Biochemist: The target is ribosomal protein S18-alanine N-acetyltransferase from Acidobacteriaceae: MSWIIRRMTANDIDGVLALEQSIPEAPHWSRIDYEPCAVADESAPLQRAGFVAEDGGRLLGFAVGKIIAGVCELESIAVTLETRSQGIGRALLEAVKNWAVANEAVRMELEVRLSNARAVKLYERGGLLPEGRRQAYYQSPEEDALLMGAALARGGKLI

The starting design is a 63-residue minibinder: GISIYIFRNKGRDVLKIVIRKGNEIVEIYIITWEKDDKLFIFFEVPHKRTGKDFTLTIIIPLN

Predicted structure:
């Protein structure tokens, strides 16, 4: 195993934008949208963090998490086609989960195309379960979203 | 319908409003806290498909 997972920095953003263009399911954000993912602000009520997978400076994948009010949303996760099936997606998901737990999130949630069986399997192996559906959430083509979620490693009940 | 959740998180007061209209769900967060004799009010409406949340912070002096 030669790749590593680390926090996204501002120097990664050009590579993330380029990788996004090669992956249809990526969110296709602009540079300004990624800048908060590369800078920690622990005092903000909304927090974002990006993580990258890289091998000797070559970007292989990334993920973005958002936390607000104790809930972490996985906003994006993408891995290059050449390196899929090497456990990179799993490692990126775990990095977001670990960051969420360290920042006192008690749940993780996401949306995914119903047809994206690989992603659904990744999330199920990561402990997320189907929780619902949003009709016609995706476009080009139109498709429902599967909503998935899980409690994170925290005891006790929310209100 | 409309659901309202009121709780505290990280020393801040949270008001979460969930609006369900047909197949659409809109979630709104209002988070308030006090610091240095000011009241902070943070609004957030997620736009998950684009990641371009609507956010607004209002700061009200308390003295």
């Amino acid at each position: 195993m030669s790749w590593i997972i680390r926090r996204m920095t501002a120097n990664d953003i050009d590579g993330v934008l380029a990788l996004e263009q090669s992956i249809p399911e990526a969110p296709h954000w602009s540079r300004i949208d990624y800048e908060p993912c590369a800078v920690a602000d622990e005092s903000a009520p909304l927090q974002r963090a990006g993580f990258v997978a890289e091998d000797g400076g070559r970007l292989l994948g990334f993920a973005v998490g958002k936390i607000i009010a104790g809930v972490c949303e996985l906003e994006s996760i993408a891995v290059t086609l050449e390196t899929r099936s090497q456990g990179i997606g799993r490692a990126l998901l775990e990095a977001v989960k670990n960051w969420a737990v360290a920042n006192e999130a008690v749940r993780m949630e996401l949306e995914v195309r119903l047809s994206n069986a690989r992603a659904v399997k990744l999330y199920e192996r990561g402990g997320l379960l189907p929780e619902g559906r949003r009709q016609a959430y995706y476009q080009s083509p139109e498709e429902d979203a599967l909503l998935m979620g899980a409690a994170l490693a925290r005891g006790g009940k929310l209100i | 319908g409309i659901s309202i959740y009121i709780f505290r998180n990280k020393g801040r007061d949270v008001l979460k409003i969930v609006i369900r209209k047909g197949n659409e769900i809109v979630e709104i967060y209002i988070i308030t806290w006090e610091k240095d004799d000011k009241l902070f009010i943070f609004f957030e409406v997620p736009h998950k498909r684009t990641g371009k949340d609507f956010t607004l912070t209002i700061i009200i002096p308390l003295n």

Where do they meet?

Structural biologist: The binder's strands cover a largely nonpolar patch formed by target P45, L46, I68 and A69, bordered by basic target R48 and K66. A binder loop reaches toward target E73, E75, E111, R134 and Y137. All structures and outcomes here are computed, with no experiment behind them.

Biochemist: The first step is F7L/T50F. Binder F7, in strand 1, rests against target A69, and the backbone of loop residue T50 hydrogen-bonds to target W29. Is binding predicted to stay intact?

Structural biologist: No, it is predicted to be severely impaired, so we keep the starting design as the parent sequence. The variant has no reliable pose from which to read contacts, and the blame could lie with either change.

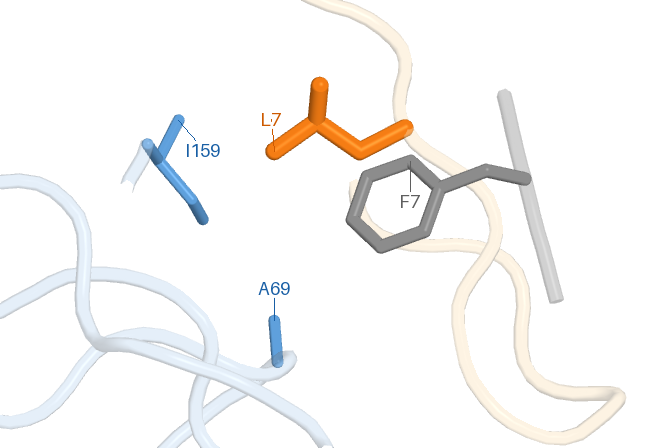
F7L beside target A69 and I159, with the old side chain gray, the new one orange and target residues blue. Only one of the repeated predictions is pictured each time, with dashes for its possible hydrogen bonds; the text goes by what most predictions agree on, which may be fewer bonds.

Biochemist: Take P46F/G51R. Binder P46, in strand 4, grazes target K66, while G51, in strand 5, brushes target W29, R48 and E75. Does the pair help, hurt or make no difference?

Structural biologist: It helps predicted binding and becomes the parent sequence. R51 lies against target P27, W29 and E75, makes a backbone hydrogen bond to W29, and forms salt bridges with E73 and E111. F46 only skims the target. Arginine plausibly suits this acidic cluster, but this step cannot separate the changes.

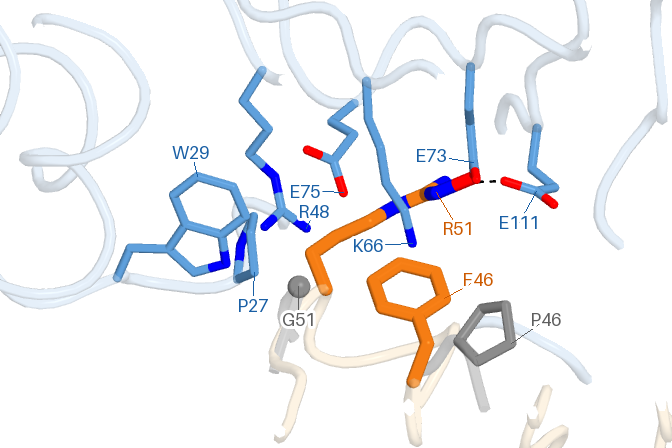
G51R and P46F with target P27, W29, R48, K66, E73, E75 and E111.

Biochemist: Binder E44, in strand 4, touches target L46 and I68 and forms a salt bridge with K66. Would swapping the parent sequence for the E44K variant improve our hit?

Structural biologist: No, a major setback is predicted, and E44 stays. Lysine still touches target L46 and I68, but the bridge is gone, and binder F42 loses contact with L46. Placing a positive charge beside target K66 probably turns attraction into repulsion.

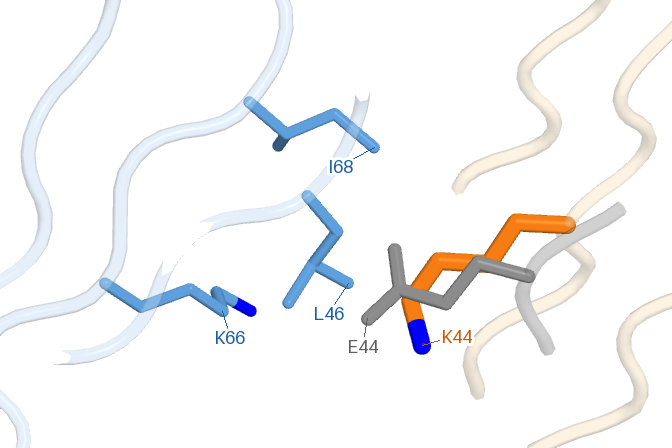
E44K with target L46, K66 and I68.

Biochemist: Binder V14, in strand 2, sits against target A69. Is V14A expected to increase affinity?

Structural biologist: No, a large decrease is expected, so we keep valine. Alanine hardly reaches target A69, although binder I31 now touches it. Valine's branched side chain probably fills space that a methyl group cannot, and it also favors a strand conformation.

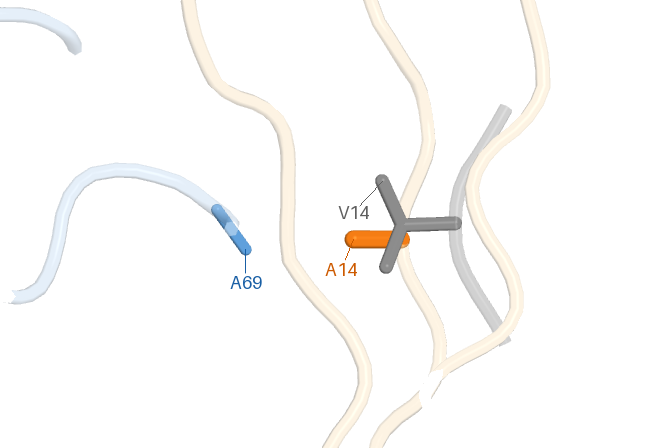
V14A with target A69.

Biochemist: Binder K48, in the loop, pairs with target E73 and E111, leans on Y137 and hydrogen-bonds to it through the backbone. How does K48R alter the interaction?

Structural biologist: The modelled interaction is enhanced, and K48R joins the parent sequence. Arginine keeps those contacts and fits more closely against target E111, despite approaching the positive target R134. Its broad guanidinium group may span the glutamates better than lysine's amine.

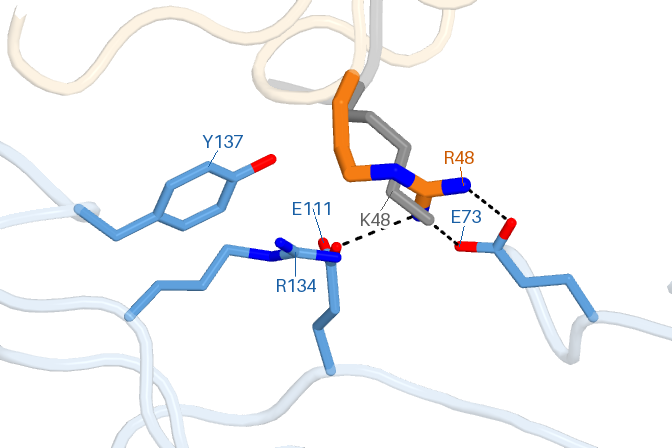
K48R with target E73, E111, R134 and Y137.

Biochemist: Binder N9, in strand 1, also touches target A69. Does the N9D variant hold on as well?

Structural biologist: Yes, about as well in the prediction, and the parent sequence stays. Aspartate makes the same contact. It resembles asparagine in size and shape, and its charge appears to matter little here.

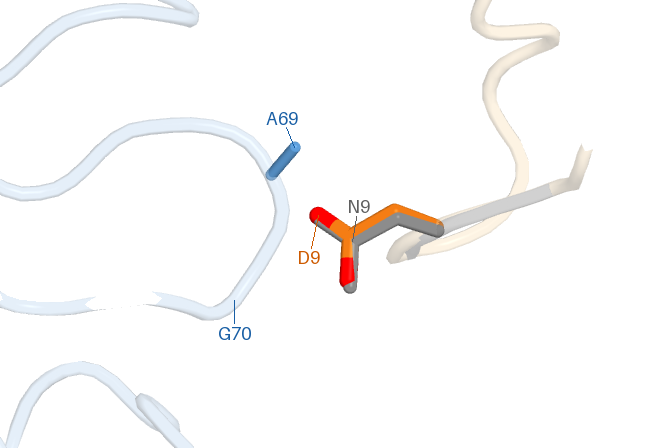
N9D with target A69 and G70.

Biochemist: Binder D53, in strand 5, forms salt bridges with target R48 and K66. Does D53E leave binding intact?

Structural biologist: Yes, and it improves predicted binding, so we carry it forward. Glutamate has the same partners, while binder K52 loses a bridge to target D33. The extra methylene may let the carboxylate meet its partners more comfortably, though the contacts alone don't explain the gain.

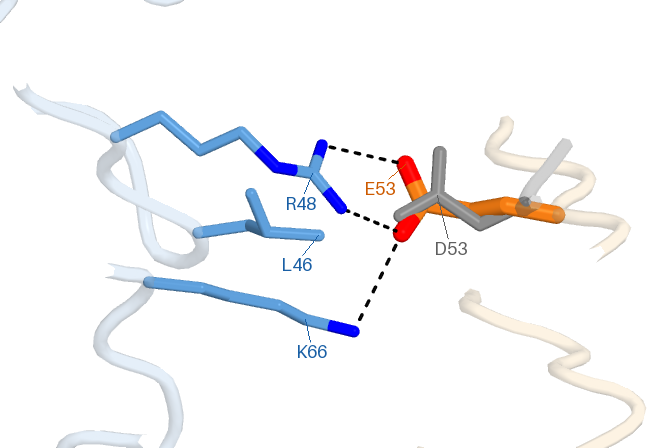
D53E with target L46, R48 and K66.

Biochemist: Now E53N replaces that glutamate, which pairs with target R48 and K66. How would you rate it?

Structural biologist: It hurts predicted binding, and E53 remains. Asparagine forms no salt bridge and only grazes target L46 and R48. Since the similarly sized aspartate could make the bridges, the missing charge is a likely cause.

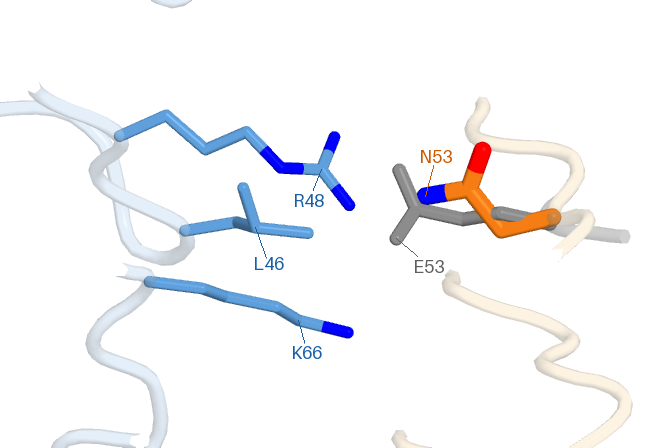
E53N with target L46, R48 and K66.

Biochemist: In the current parent sequence, binder R51 pairs with target E73 and E75. Would moving to R51G give us a better hit?

Structural biologist: No, the prediction is a setback, so arginine stays. Glycine makes no lasting contact, and a new bridge from binder E27 to target R134 does not make up the loss. Because F46 is still present, this shows that R51 contributes in its own right, probably by complementing the acidic cluster.

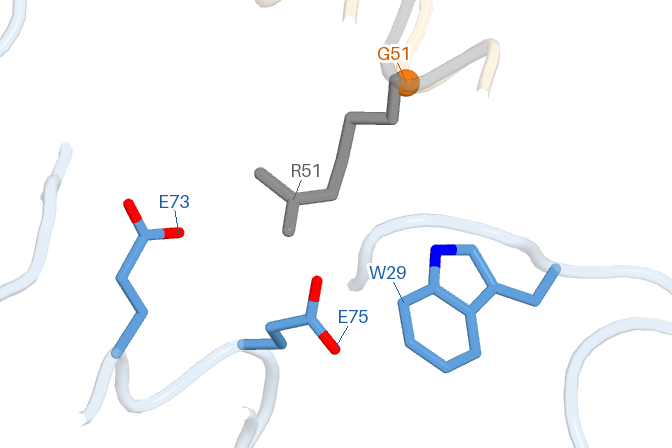
R51G with target W29, E73 and E75.

Biochemist: Binder I25, in strand 3, lies against target R134. Should we expect higher affinity from I25M?

Structural biologist: No, little change is expected, and we retain isoleucine. Methionine also lies against target R134, and binder R49 gains contact with target Y137. Either nonpolar side chain seems adequate at this spot.

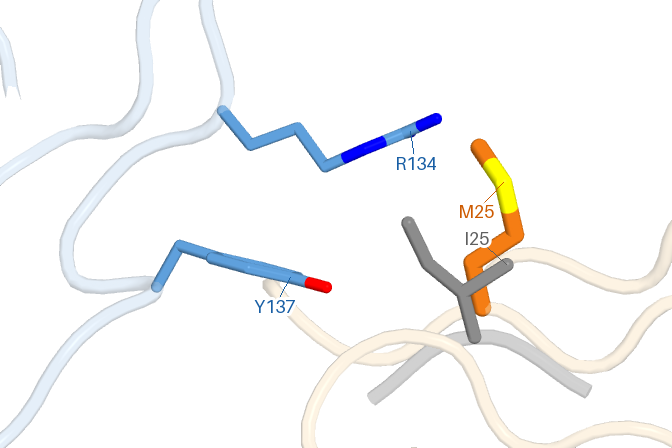
I25M with target R134 and Y137.

Biochemist: Binder R48 bridges to target E73 and E111, sits near R134 and has a backbone hydrogen bond to Y137. What does R48M do to the interaction?

Structural biologist: The predicted interaction is greatly diminished, so the parent sequence stands. Methionine rests against target R134, but the salt bridges and the hydrogen bond disappear. A long side chain without charge apparently cannot satisfy the glutamates, even though it avoids repelling R134.

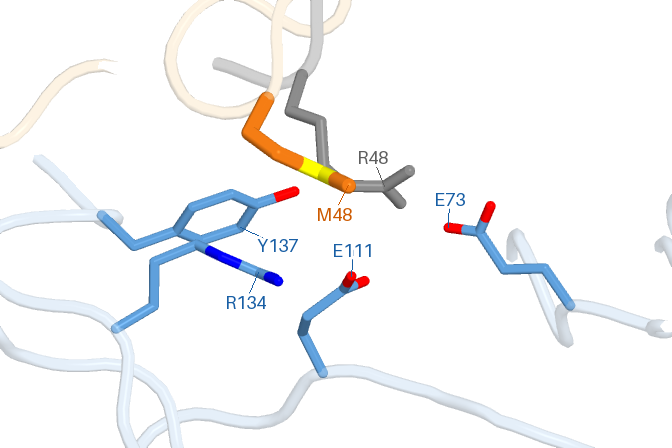
R48M with target E73, E111, R134 and Y137.

Biochemist: Binder F42, in strand 4, covers target P45 and L46. Does the F42Y variant grip as well as before?

Structural biologist: No, it is predicted to hold less well, and F42 stays. Tyrosine keeps target P45 but loses L46. Its hydroxyl may be awkward to accommodate on this nonpolar surface, displacing the ring.

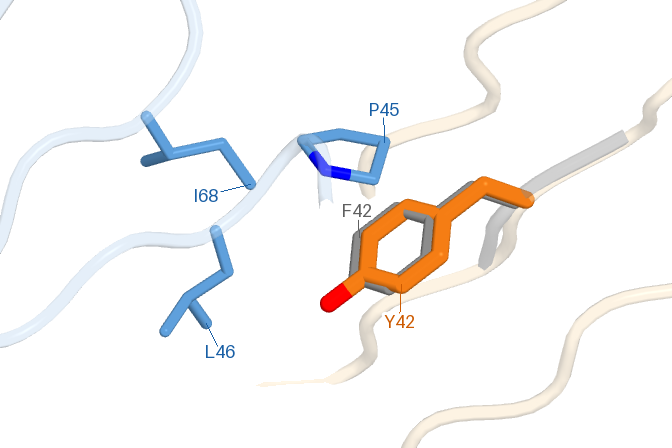
F42Y with target P45, L46 and I68.

Biochemist: And F42T, replacing the same ring over target P45 and L46? Does binding survive intact?

Structural biologist: No, predicted binding is impaired, so we again keep phenylalanine. Threonine likewise touches target P45 without L46. Binder K10 also loses its hydrogen bond to the backbone of target N103, and binder E44 its bridge to target K66. Threonine is probably too small and polar to cover the patch.

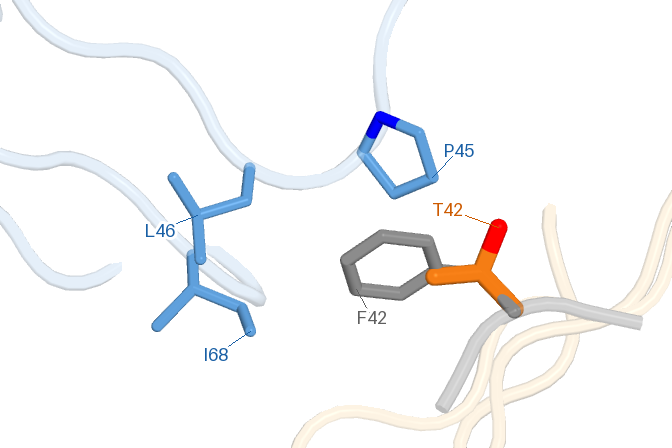
F42T with target P45, L46 and I68.

Biochemist: Return to binder R48, with its bridges to target E73 and E111 and its backbone bond to Y137. Is R48H helpful, harmful or neutral?

Structural biologist: Very harmful to predicted binding, and it is not adopted. Histidine keeps the backbone bond and lies against target Y137, but forms no salt bridge. It is shorter and mostly uncharged at neutral pH. Together with methionine, it suggests that this position needs both reach and positive charge.

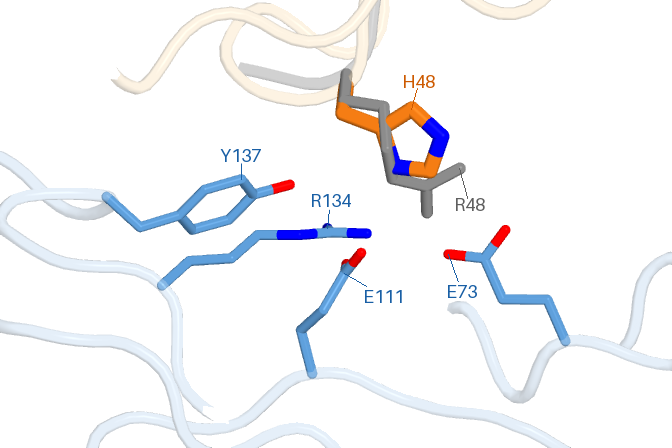
R48H with target E73, E111, R134 and Y137.

Biochemist: Binder E44 still touches target L46 and I68 and pairs with K66. Would E44Q improve our hit?

Structural biologist: No, it is predicted to be a lateral move, and the parent sequence is unchanged. Glutamine keeps only target I68, and binder E53 also loses its bridge to target K66. Those bridges therefore look dispensable, which suggests that E44K suffers more from adding a positive charge than from removing a negative one.

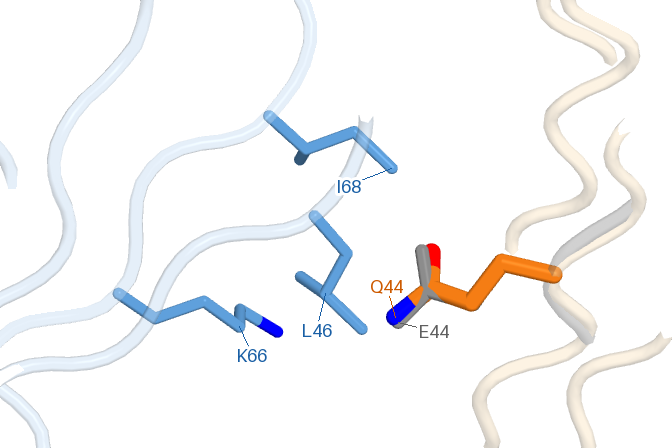
E44Q with target L46, K66 and I68.

Biochemist: Binder T55, in strand 5, makes glancing contact with target L46. Is T55S expected to raise affinity?

Structural biologist: No, essentially no change is expected, so threonine stays. Serine has no persistent contact, consistent with a peripheral position. Binder E44 and E53 lose their bridges to target K66, again at no evident cost.

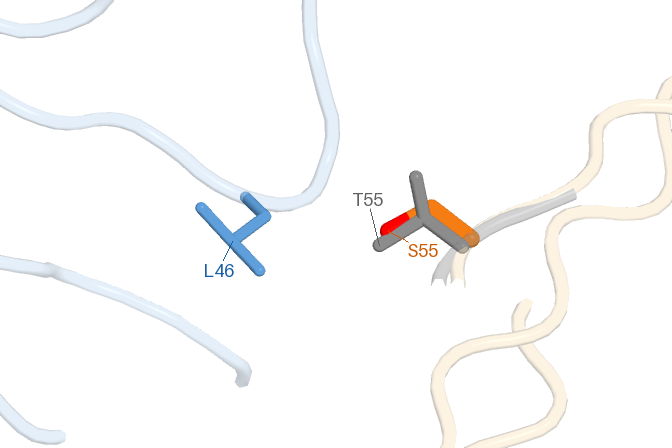
T55S with target L46.

Biochemist: Which design comes out best overall?

Structural biologist: The one carrying P46F/K48R/G51R/D53E. Its modelled interface is confident, and its predicted binding is far better than that of the start: GISIYIFRNKGRDVLKIVIRKGNEIVEIYIITWEKDDKLFIFFEVFHRRTRKEFTLTIIIPLN

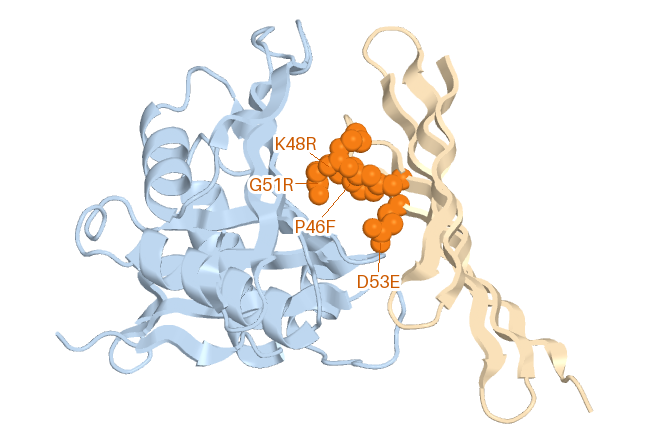
The final complex, with the target pale blue, the binder pale orange and side chains that differ from the start as orange spheres.

Biochemist: So what does this target want from a binder?

Structural biologist: The predictions favor long, positive side chains facing target E73, E75 and E111. That means arginine at binder positions 48 and 51. At 48, lysine does less well, and methionine or histidine is very costly. Facing target R48 and K66, they favor an acid at binder 53, preferably glutamate. Binder 44 accepts glutamate or glutamine, but lysine there is to be avoided.

On the nonpolar patch, they favor phenylalanine at binder 42 over target P45 and L46, rather than tyrosine or threonine, and valine at binder 14 against target A69, rather than alanine. Binder Y29, I31 and W33 also cover this patch, but are not varied here. Binder positions 9, 25 and 55 tolerate conservative changes. The separate contribution of binder F46 remains unknown, and F7L/T50F is best avoided as a pair.